Biochemist: The target is 6-carboxy-5,6,7,8-tetrahydropterin synthase from Haemophilus influenzae: MFKISKEFSFDMAHLLDGHDGKCQNLHGHTYKLQVEISGDLYKSGAKKAMVIDFSDLKSIVKKVILDPMDHAFIYDQTNERESQIATLLQKLNSKTFGVPFRTTAEEIARFIFNRLKHDEQLSISSIRLWETPTSFCEYQE

The starting design is a 66-residue minibinder: QDYVFKEPIGNNYLVILEDDDDGRPYKLGLLAKDDDSYLPFSKSSDEDEIREIAEEVKDEFEELLN

Predicted structure:
Amino acid sequence: MFKISKEFSFDMAHLLDGHDGKCQNLHGHTYKLQVEISGDLYKSGAKKAMVIDFSDLKSIVKKVILDPMDHAFIYDQTNERESQIATLLQKLNSKTFGVPFRTTAEEIARFIFNRLKHDEQLSISSIRLWETPTSFCEYQE
Amino acid sequence: QDYVFKEPIGNNYLVILEDDDDGRPYKLGLLAKDDDSYLPFSKSSDEDEIREIAEEVKDEFEELLN
């Protein structure tokens, strides 16, 4: 059993409405995303001796994570204030990404894991998501 | 960084800056006071146009970001 990882970077802005500290204010992060895949090596074909082709992994993550989320205002669709901010930004042709949960690092990491493992059928063993260079959330099942 | 326009709104500034090479040199956005992170949301090659957009949206952002 081998494990392979690839790292990605993207920017989002958000706020955590109702938070009692600085996170309640609109701010941005440069996120780092680590996608870890585990599995056996392919036994034949063009991808022989790989767990997954890194180019294929890159293409999937770009399509379903990076392209929709990079440079977006991510917001909790169930929160009225966050949704009103998103509506104003959409009127100004700014990119938004709505989710049905509070946009903590933990919830975003779980969302990414579920999209990659369950929707795209990747053999994801874990997701790590950094909001700052020194702190991360890890999600695995 | 030189700001053409900078007005405080809650814990952000509503700012217009000139740093875009794509033929739209003025960008309107929100600058966070705490960490200088920046969310641009409008741009124009016409300074008077982007200033008018800033005036149109500033009360809405003031209400939502306070």

Where do they meet?

Structural biologist: Every structure and binding outcome here is computed, not measured. The binder's sheet and nearby loops lie against the target's Ala13, Lys22 and the stretch from Asn25 to Gly28, with binder Asn12 and Ser37 hydrogen-bonding to the backbone there. The binder's helix runs along a target helix bearing Ile85, Leu88, Leu89, Lys91 and Leu92, and binder Leu39 and Phe41 also reach that largely hydrophobic surface.

Biochemist: Is complex formation favoured or disfavoured by Y13N+E56D+N66Q?

Structural biologist: Strongly disfavoured, in the prediction. None of the original residues, in the binder's second strand, helix and tail respectively, has a steady target contact, yet the mutant cannot be placed reliably. The contacts don't explain this. We keep the starting design.

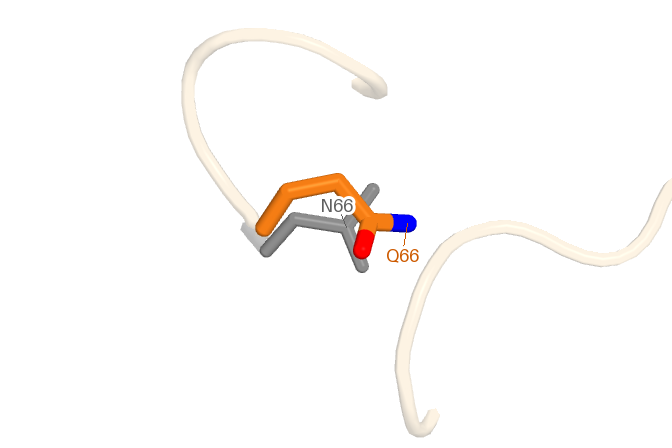
N66Q, with the old side chain gray and the new one orange; target residues, blue in close-ups, are too distant to appear here. Throughout, dashed lines are the polar contacts of just the one model drawn; a bond that most other predictions lack is treated as absent in the text.

Biochemist: How would V57N+E62K change the binder's engagement with the target?

Structural biologist: It is predicted to strengthen engagement slightly. On the binder's helix, Val57 rested against target Leu92; Asn57 keeps that contact and adds a hydrogen bond to target Lys91. Binder Ser42 also gains a bond to the Leu92 backbone. Position 62 stays off the interface, so the new amide is the likelier contributor, though the mutations came together. This becomes the best design so far.

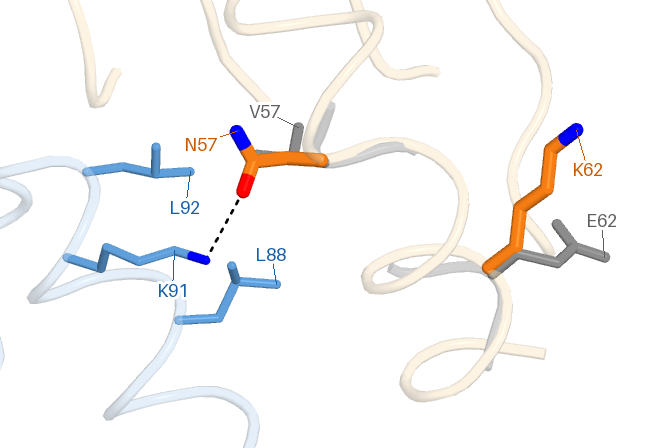
V57N+E62K with target Leu88, Lys91 and Leu92.

Biochemist: If N12F+N57Y went into that binder, would the complex be more or less stable?

Structural biologist: Far less stable, as modelled, with no dependable bound arrangement. Binder Asn12 bonded to the backbone of target Leu26, and binder Asn57 to target Lys91. Replacing both small amides with aromatic rings may disrupt those bonds and crowd the interface, but this mutant can't apportion the blame. Neither is kept.

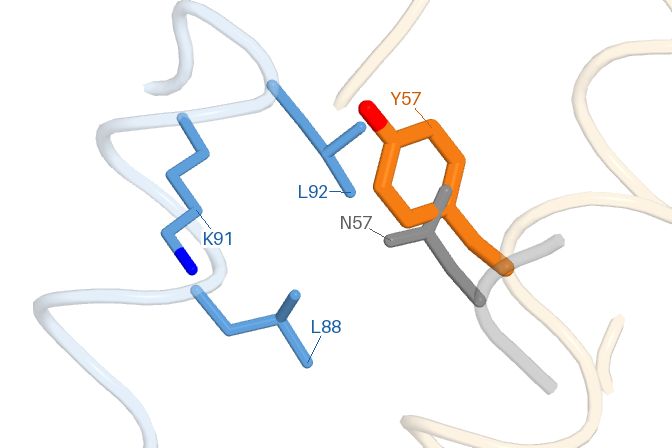
N57Y with target Leu88, Lys91 and Leu92.

Biochemist: Does L65Y favour or disfavour complex formation?

Structural biologist: It is computed to disfavour it heavily. Leu65, at the end of the binder's helix, nestles against target Leu26 and Ile85, bridging the two sides of the site. With tyrosine, the binder's placement becomes uncertain. I infer that this spot suits a branched aliphatic chain better than a long ring with a hydroxyl. Leucine stays.

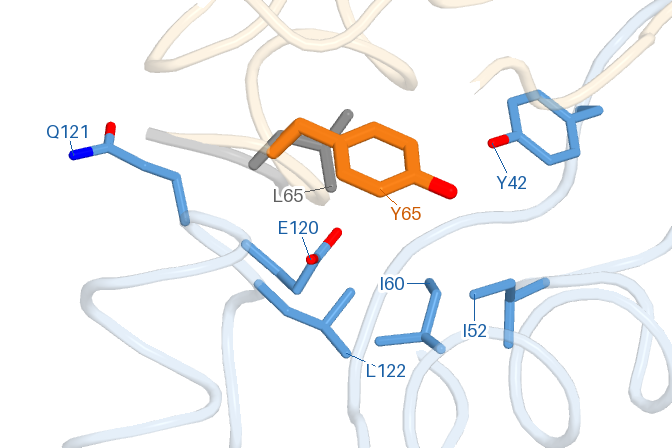
L65Y, with the old binder laid onto the new pose, near target Tyr42, Ile52, Ile60 and Leu122.

Biochemist: What would L39D+F41R+L65E do to engagement?

Structural biologist: Weaken it greatly, the prediction says. Binder Leu39 and Phe41, on the fourth strand, together cover target Ala13, Leu89 and Leu92, while binder Leu65 covers target Leu26 and Ile85. With all of them charged, no convincing complex emerges. Burying charges against hydrocarbon strips away their water with little compensation, which probably explains it. The mutant is dropped.

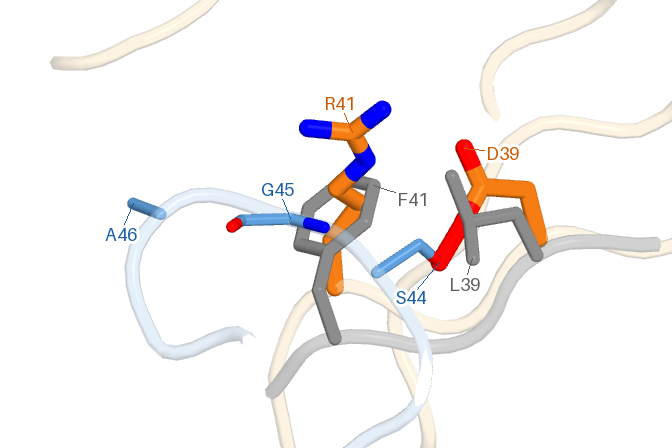
L39D+F41R, with the old binder laid onto the new pose, near target Ser44, Gly45 and Ala46.

Biochemist: Would the complex be more or less stable with D34E+L39I+P40L?

Structural biologist: About equally stable, by prediction. Binder Ile39 keeps target Ala13 but trades Leu89 for Leu26 and His27. In the binder's loop, Glu34 loses the contact aspartate made with target Lys22, and position 40 only grazes target Ser94 either way. Binder Asn12 and Ser37 lose their hydrogen bonds, while the backbone of binder Phe41 gains one. The changes seem to cancel, and none is adopted.

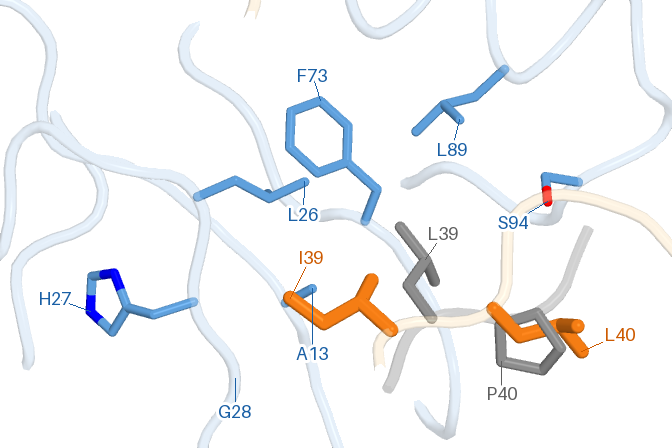
L39I+P40L with target Ala13, Leu26, His27, Leu89 and Ser94.

Biochemist: Is formation of the complex favoured or disfavoured by N12G+L39I+L64M?

Structural biologist: Sharply disfavoured in the modelling, which finds no trustworthy placement. Glycine removes the binder side chain that bonded to target Leu26 and may loosen the strand. Methionine replaces binder Leu64, which lay against target Gln84, Ile85 and Leu88. Since L39I was tolerated in other company, I suspect the other mutations, but neither is isolated. The best design so far stands.

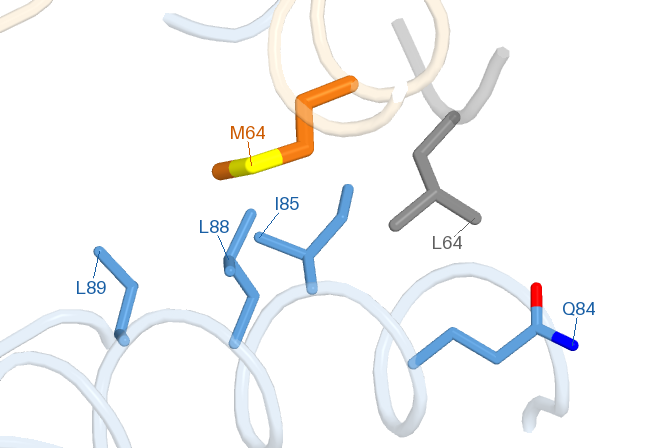
L64M with target Gln84, Ile85, Leu88 and Leu89.

Biochemist: How would F41N change engagement?

Structural biologist: It leaves predicted engagement about unchanged. The binder's ring touched target Leu89, Leu92 and Ser94; asparagine instead hydrogen-bonds to Ser94. Neighbouring binder backbone gains bonds to target Ser94 and Leu92, though binder Glu60 loses its salt bridge to target Lys91. Polar contacts can apparently stand in for packing here. With no clear gain, Phe41 remains.

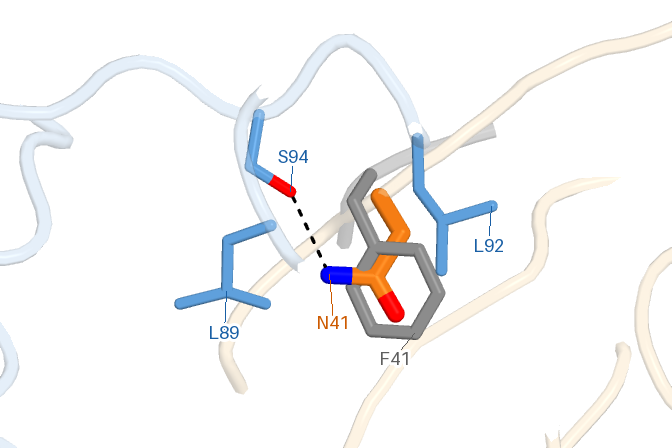
F41N with target Leu89, Leu92 and Ser94.

Biochemist: If N11H+A32I+N57I went in, would the complex be more or less stable?

Structural biologist: Much less stable is the expectation, and the bound position is unresolved. Binder Asn11 lay against target Asn25, binder Ala32 just brushed target Leu26, and binder Asn57 bonded to target Lys91. Isoleucine cannot make that bond, and its branching might fit poorly at position 32, but the causes can't be separated. All are discarded.

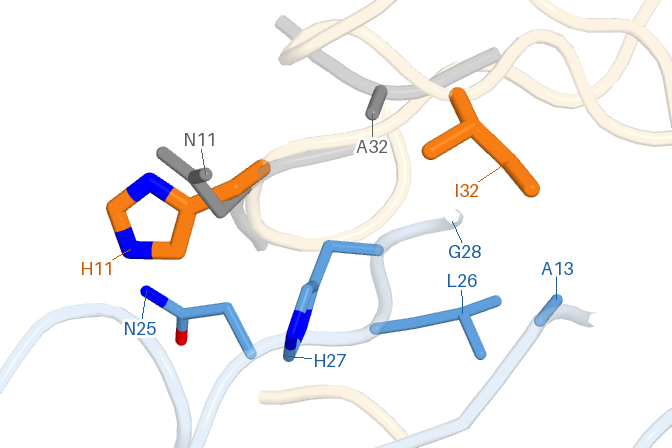
N11H+A32I with target Ala13, Asn25, Leu26, His27 and Gly28.

Biochemist: Does A32N+L39F+I53V favour or disfavour complex formation?

Structural biologist: It is predicted to favour it strongly. On the binder's third strand, where alanine hardly reached the target, Asn32 bonds to the backbone of target Leu26 and lies against His27. Binder Phe39 retains leucine's contacts with target Ala13 and Leu89 and extends to Ala72 and Phe73. Binder position 53 only skims target Leu92, before and after.

Plausibly the amide satisfies exposed backbone while the ring fills a hydrophobic recess, outweighing the loss of binder Ser42's hydrogen bond, though no single mutation can take the credit. This is now the best design so far.

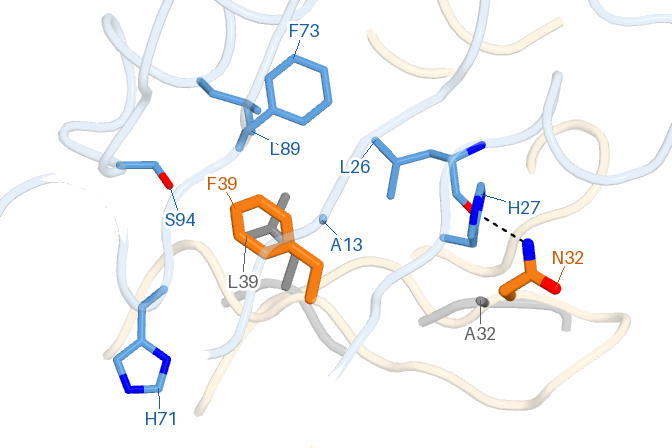
A32N+L39F with target Ala13, Leu26, His27, Phe73 and Leu89.

Biochemist: How would Y13N alone affect that design's engagement?

Structural biologist: It strengthens computed engagement slightly and is carried forward. Neither tyrosine nor asparagine at this second-strand position holds a target contact, so the interface offers no explanation. The earlier setback with Y13N+E56D+N66Q may therefore have come from the other mutations, or from the different background.

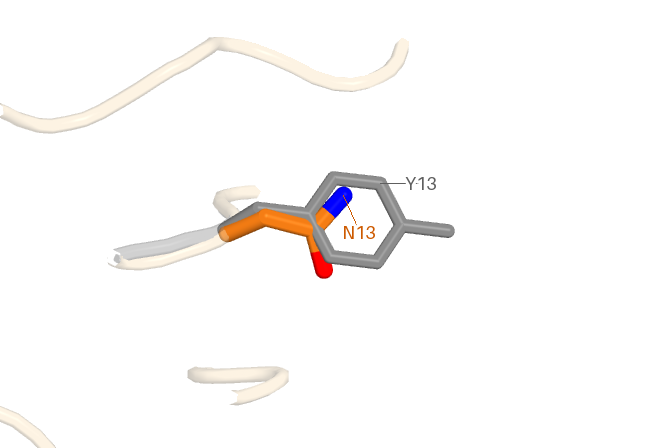
Y13N, with no target residue near enough to draw.

Biochemist: Would D22E make the complex more or less stable?

Structural biologist: About equally stable, as modelled. This binder loop position keeps its charge and remains clear of the target. Elsewhere, binder Asn57 and Glu60 lose their links to target Lys91, and binder Leu65 slips off target Leu26, without evident cost. Asp22 is retained.

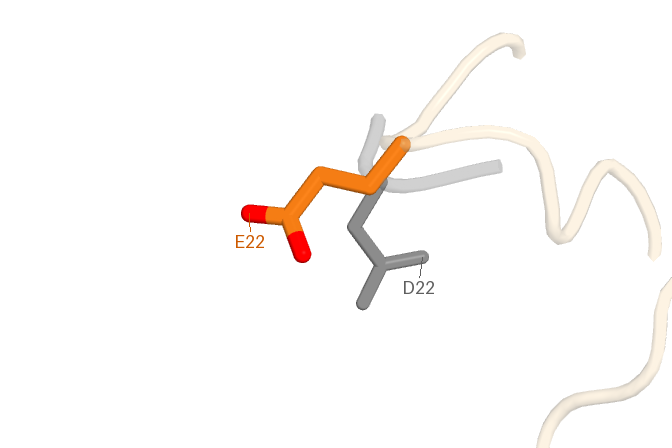
D22E, with no target residue within drawing distance.

Biochemist: Is complex formation favoured or disfavoured by S42F?

Structural biologist: Neither; predicted formation is essentially unaffected. In the best design so far, Ser42 on the fourth strand has no lasting target contact, and phenylalanine merely brushes target Leu92. The bond from binder Asn57 to target Lys91 also disappears. The ring presumably buries too little surface to help, so serine stays.

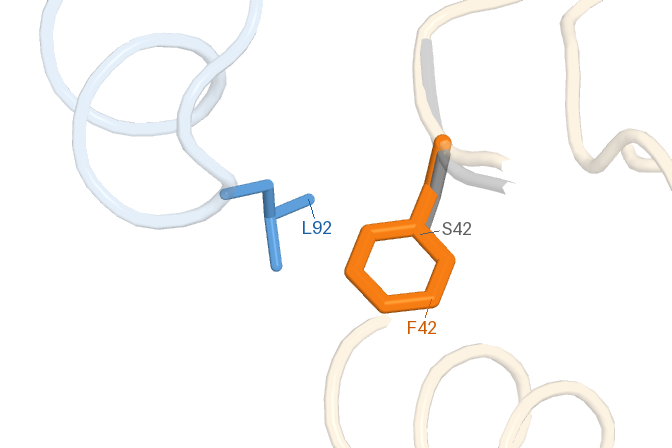
S42F with target Leu92.

Biochemist: How would D46S+E47L+E52K change engagement?

Structural biologist: It is expected to weaken engagement. These positions, in the binder's helix and the loop before it, make no persistent target contact in either version, although binder Leu65 loses touch with target Leu26. Removing acidic residues near the start of a helix could destabilize it, but that is conjecture. The mutations are left out.

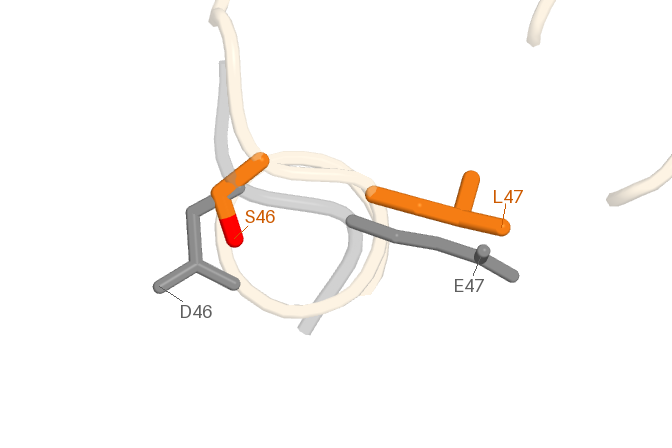
D46S+E47L, with no target residue close enough to show.

Biochemist: With V4L+L17I, would the complex be more or less stable?

Structural biologist: About equally stable in the prediction. These are conservative hydrophobic swaps in the binder's first and second strands, off the interface before and after. Binder Asn57 again loses its bond to target Lys91, with little consequence. Neither swap is taken up.

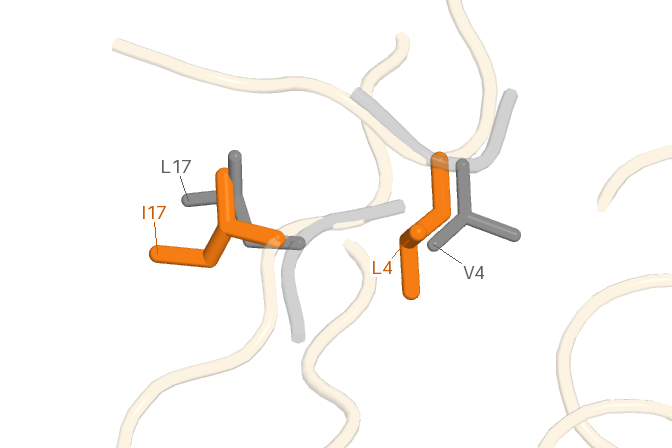
V4L+L17I, with no target residue near enough to appear.

Biochemist: Does P8D favour or disfavour formation of the complex?

Structural biologist: Neither, as computed. Position 8, in the binder's first strand, doesn't steadily touch the target as proline or aspartate. Binder Asn11 gains a hydrogen bond to target Asn25, and the backbone of binder Leu65 gains one to target Arg81, while binder Asn57 loses its own. Extra hydrogen bonds need not mean a better design. Pro8 stays.

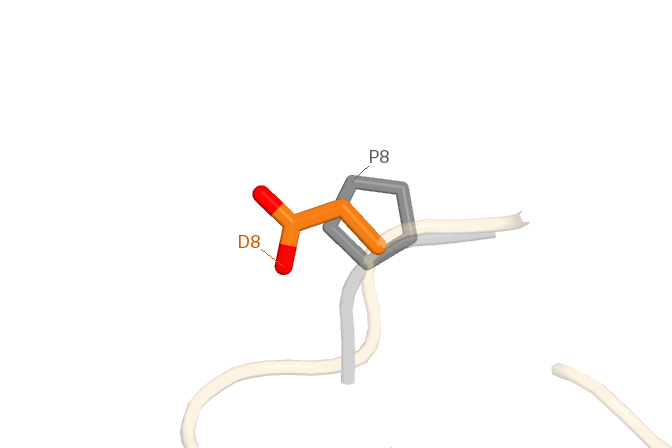
P8D, with no target residue close enough to draw.

Biochemist: What would the reversion N57V do to engagement?

Structural biologist: It leaves modelled engagement much the same. Valine still rests on target Leu92 but cannot bond to Lys91, and binder Glu60's salt bridge goes too, along with some packing by binder Phe61 and Leu65. The links to target Lys91 thus look dispensable in this background, which cautions against crediting Asn57 alone for the earlier slight gain. We keep Asn57.

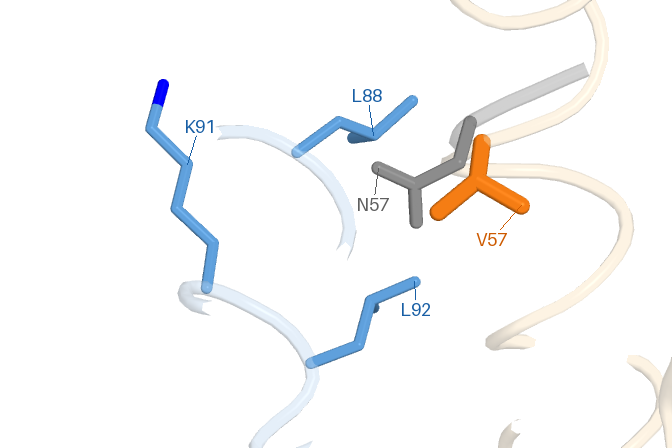
N57V with target Leu88, Lys91 and Leu92.

Biochemist: If N12F went in by itself, would the complex be more or less stable?

Structural biologist: Far less stable, according to the prediction. Binder Asn12 bonded to the backbone of target Leu26; with phenylalanine, no reliable complex is found. This mutation could therefore account for the N12F+N57Y result. However, D34E+L39I+P40L lost the same bond without a net penalty, so the ring's bulk or a change in the strand's local shape may matter too. Asparagine is retained.

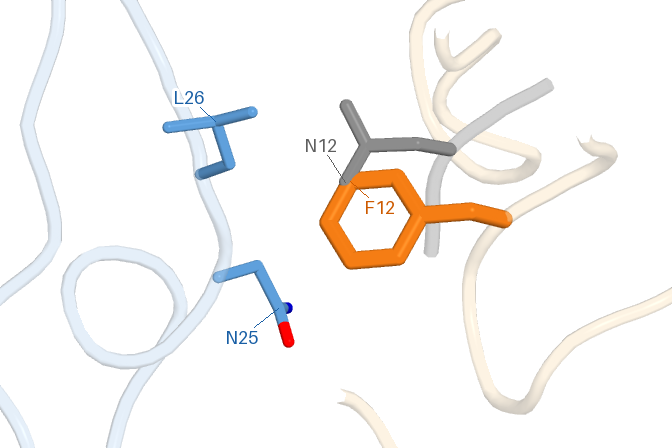
N12F with target Asn25 and Leu26.

Biochemist: Is complex formation favoured or disfavoured by N32S+S45T?

Structural biologist: Greatly disfavoured, as predicted. Binder Ser32 loses asparagine's bond to target Leu26 and its contact with His27. Binder Asn11 and Asn12 also let go of target Asn25 and Leu26, and a new salt bridge from binder Asp34 to target Lys22 evidently doesn't compensate. Binder loop position 45 stays off the interface, so I suspect serine is too short at 32, though that mutation isn't isolated. Neither is kept.

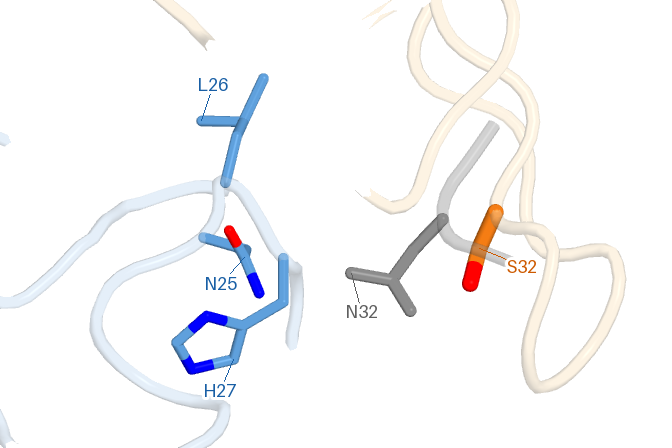
N32S with target Asn25, Leu26 and His27.

Biochemist: Which design is best overall?

Structural biologist: The one carrying Y13N+A32N+L39F+I53V+V57N+E62K. It is predicted to be far better than the start, with a confidently modelled interface: QDYVFKEPIGNNNLVILEDDDDGRPYKLGLLNKDDDSYFPFSKSSDEDEIREVAEENKDEFKELLN

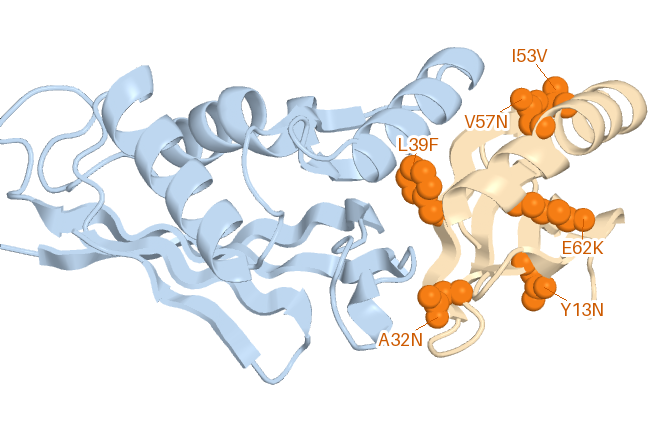
The whole final complex, with the target pale blue, the binder pale orange and side chains that differ from the start as orange spheres.

Biochemist: So what does this target want from a binder?

Structural biologist: The predictions favour small polar side chains facing the target backbone from Leu26 to Gly28: asparagine at binder positions 12 and 32, accompanied by Ser37, which was never varied. Beside them, they favour hydrophobic packing, with binder Phe39 against target Ala13, Ala72, Phe73 and Leu89, and binder Phe61, Leu64 and Leu65 along the target helix. Binder Leu30 and Leu65 cover target Leu26.

There is more latitude around target Lys91 to Ser94, where binder position 41 accepts phenylalanine or asparagine, 42 serine or phenylalanine, and 57 valine or asparagine. The clearest things to avoid in the binder are phenylalanine at 12 and tyrosine at 65. Combined mutants also argue, less specifically, against glycine at 12, serine or isoleucine at 32, and charges across 39, 41 and 65. Even mutations away from the interface deserve care, since some combinations there weaken predicted binding.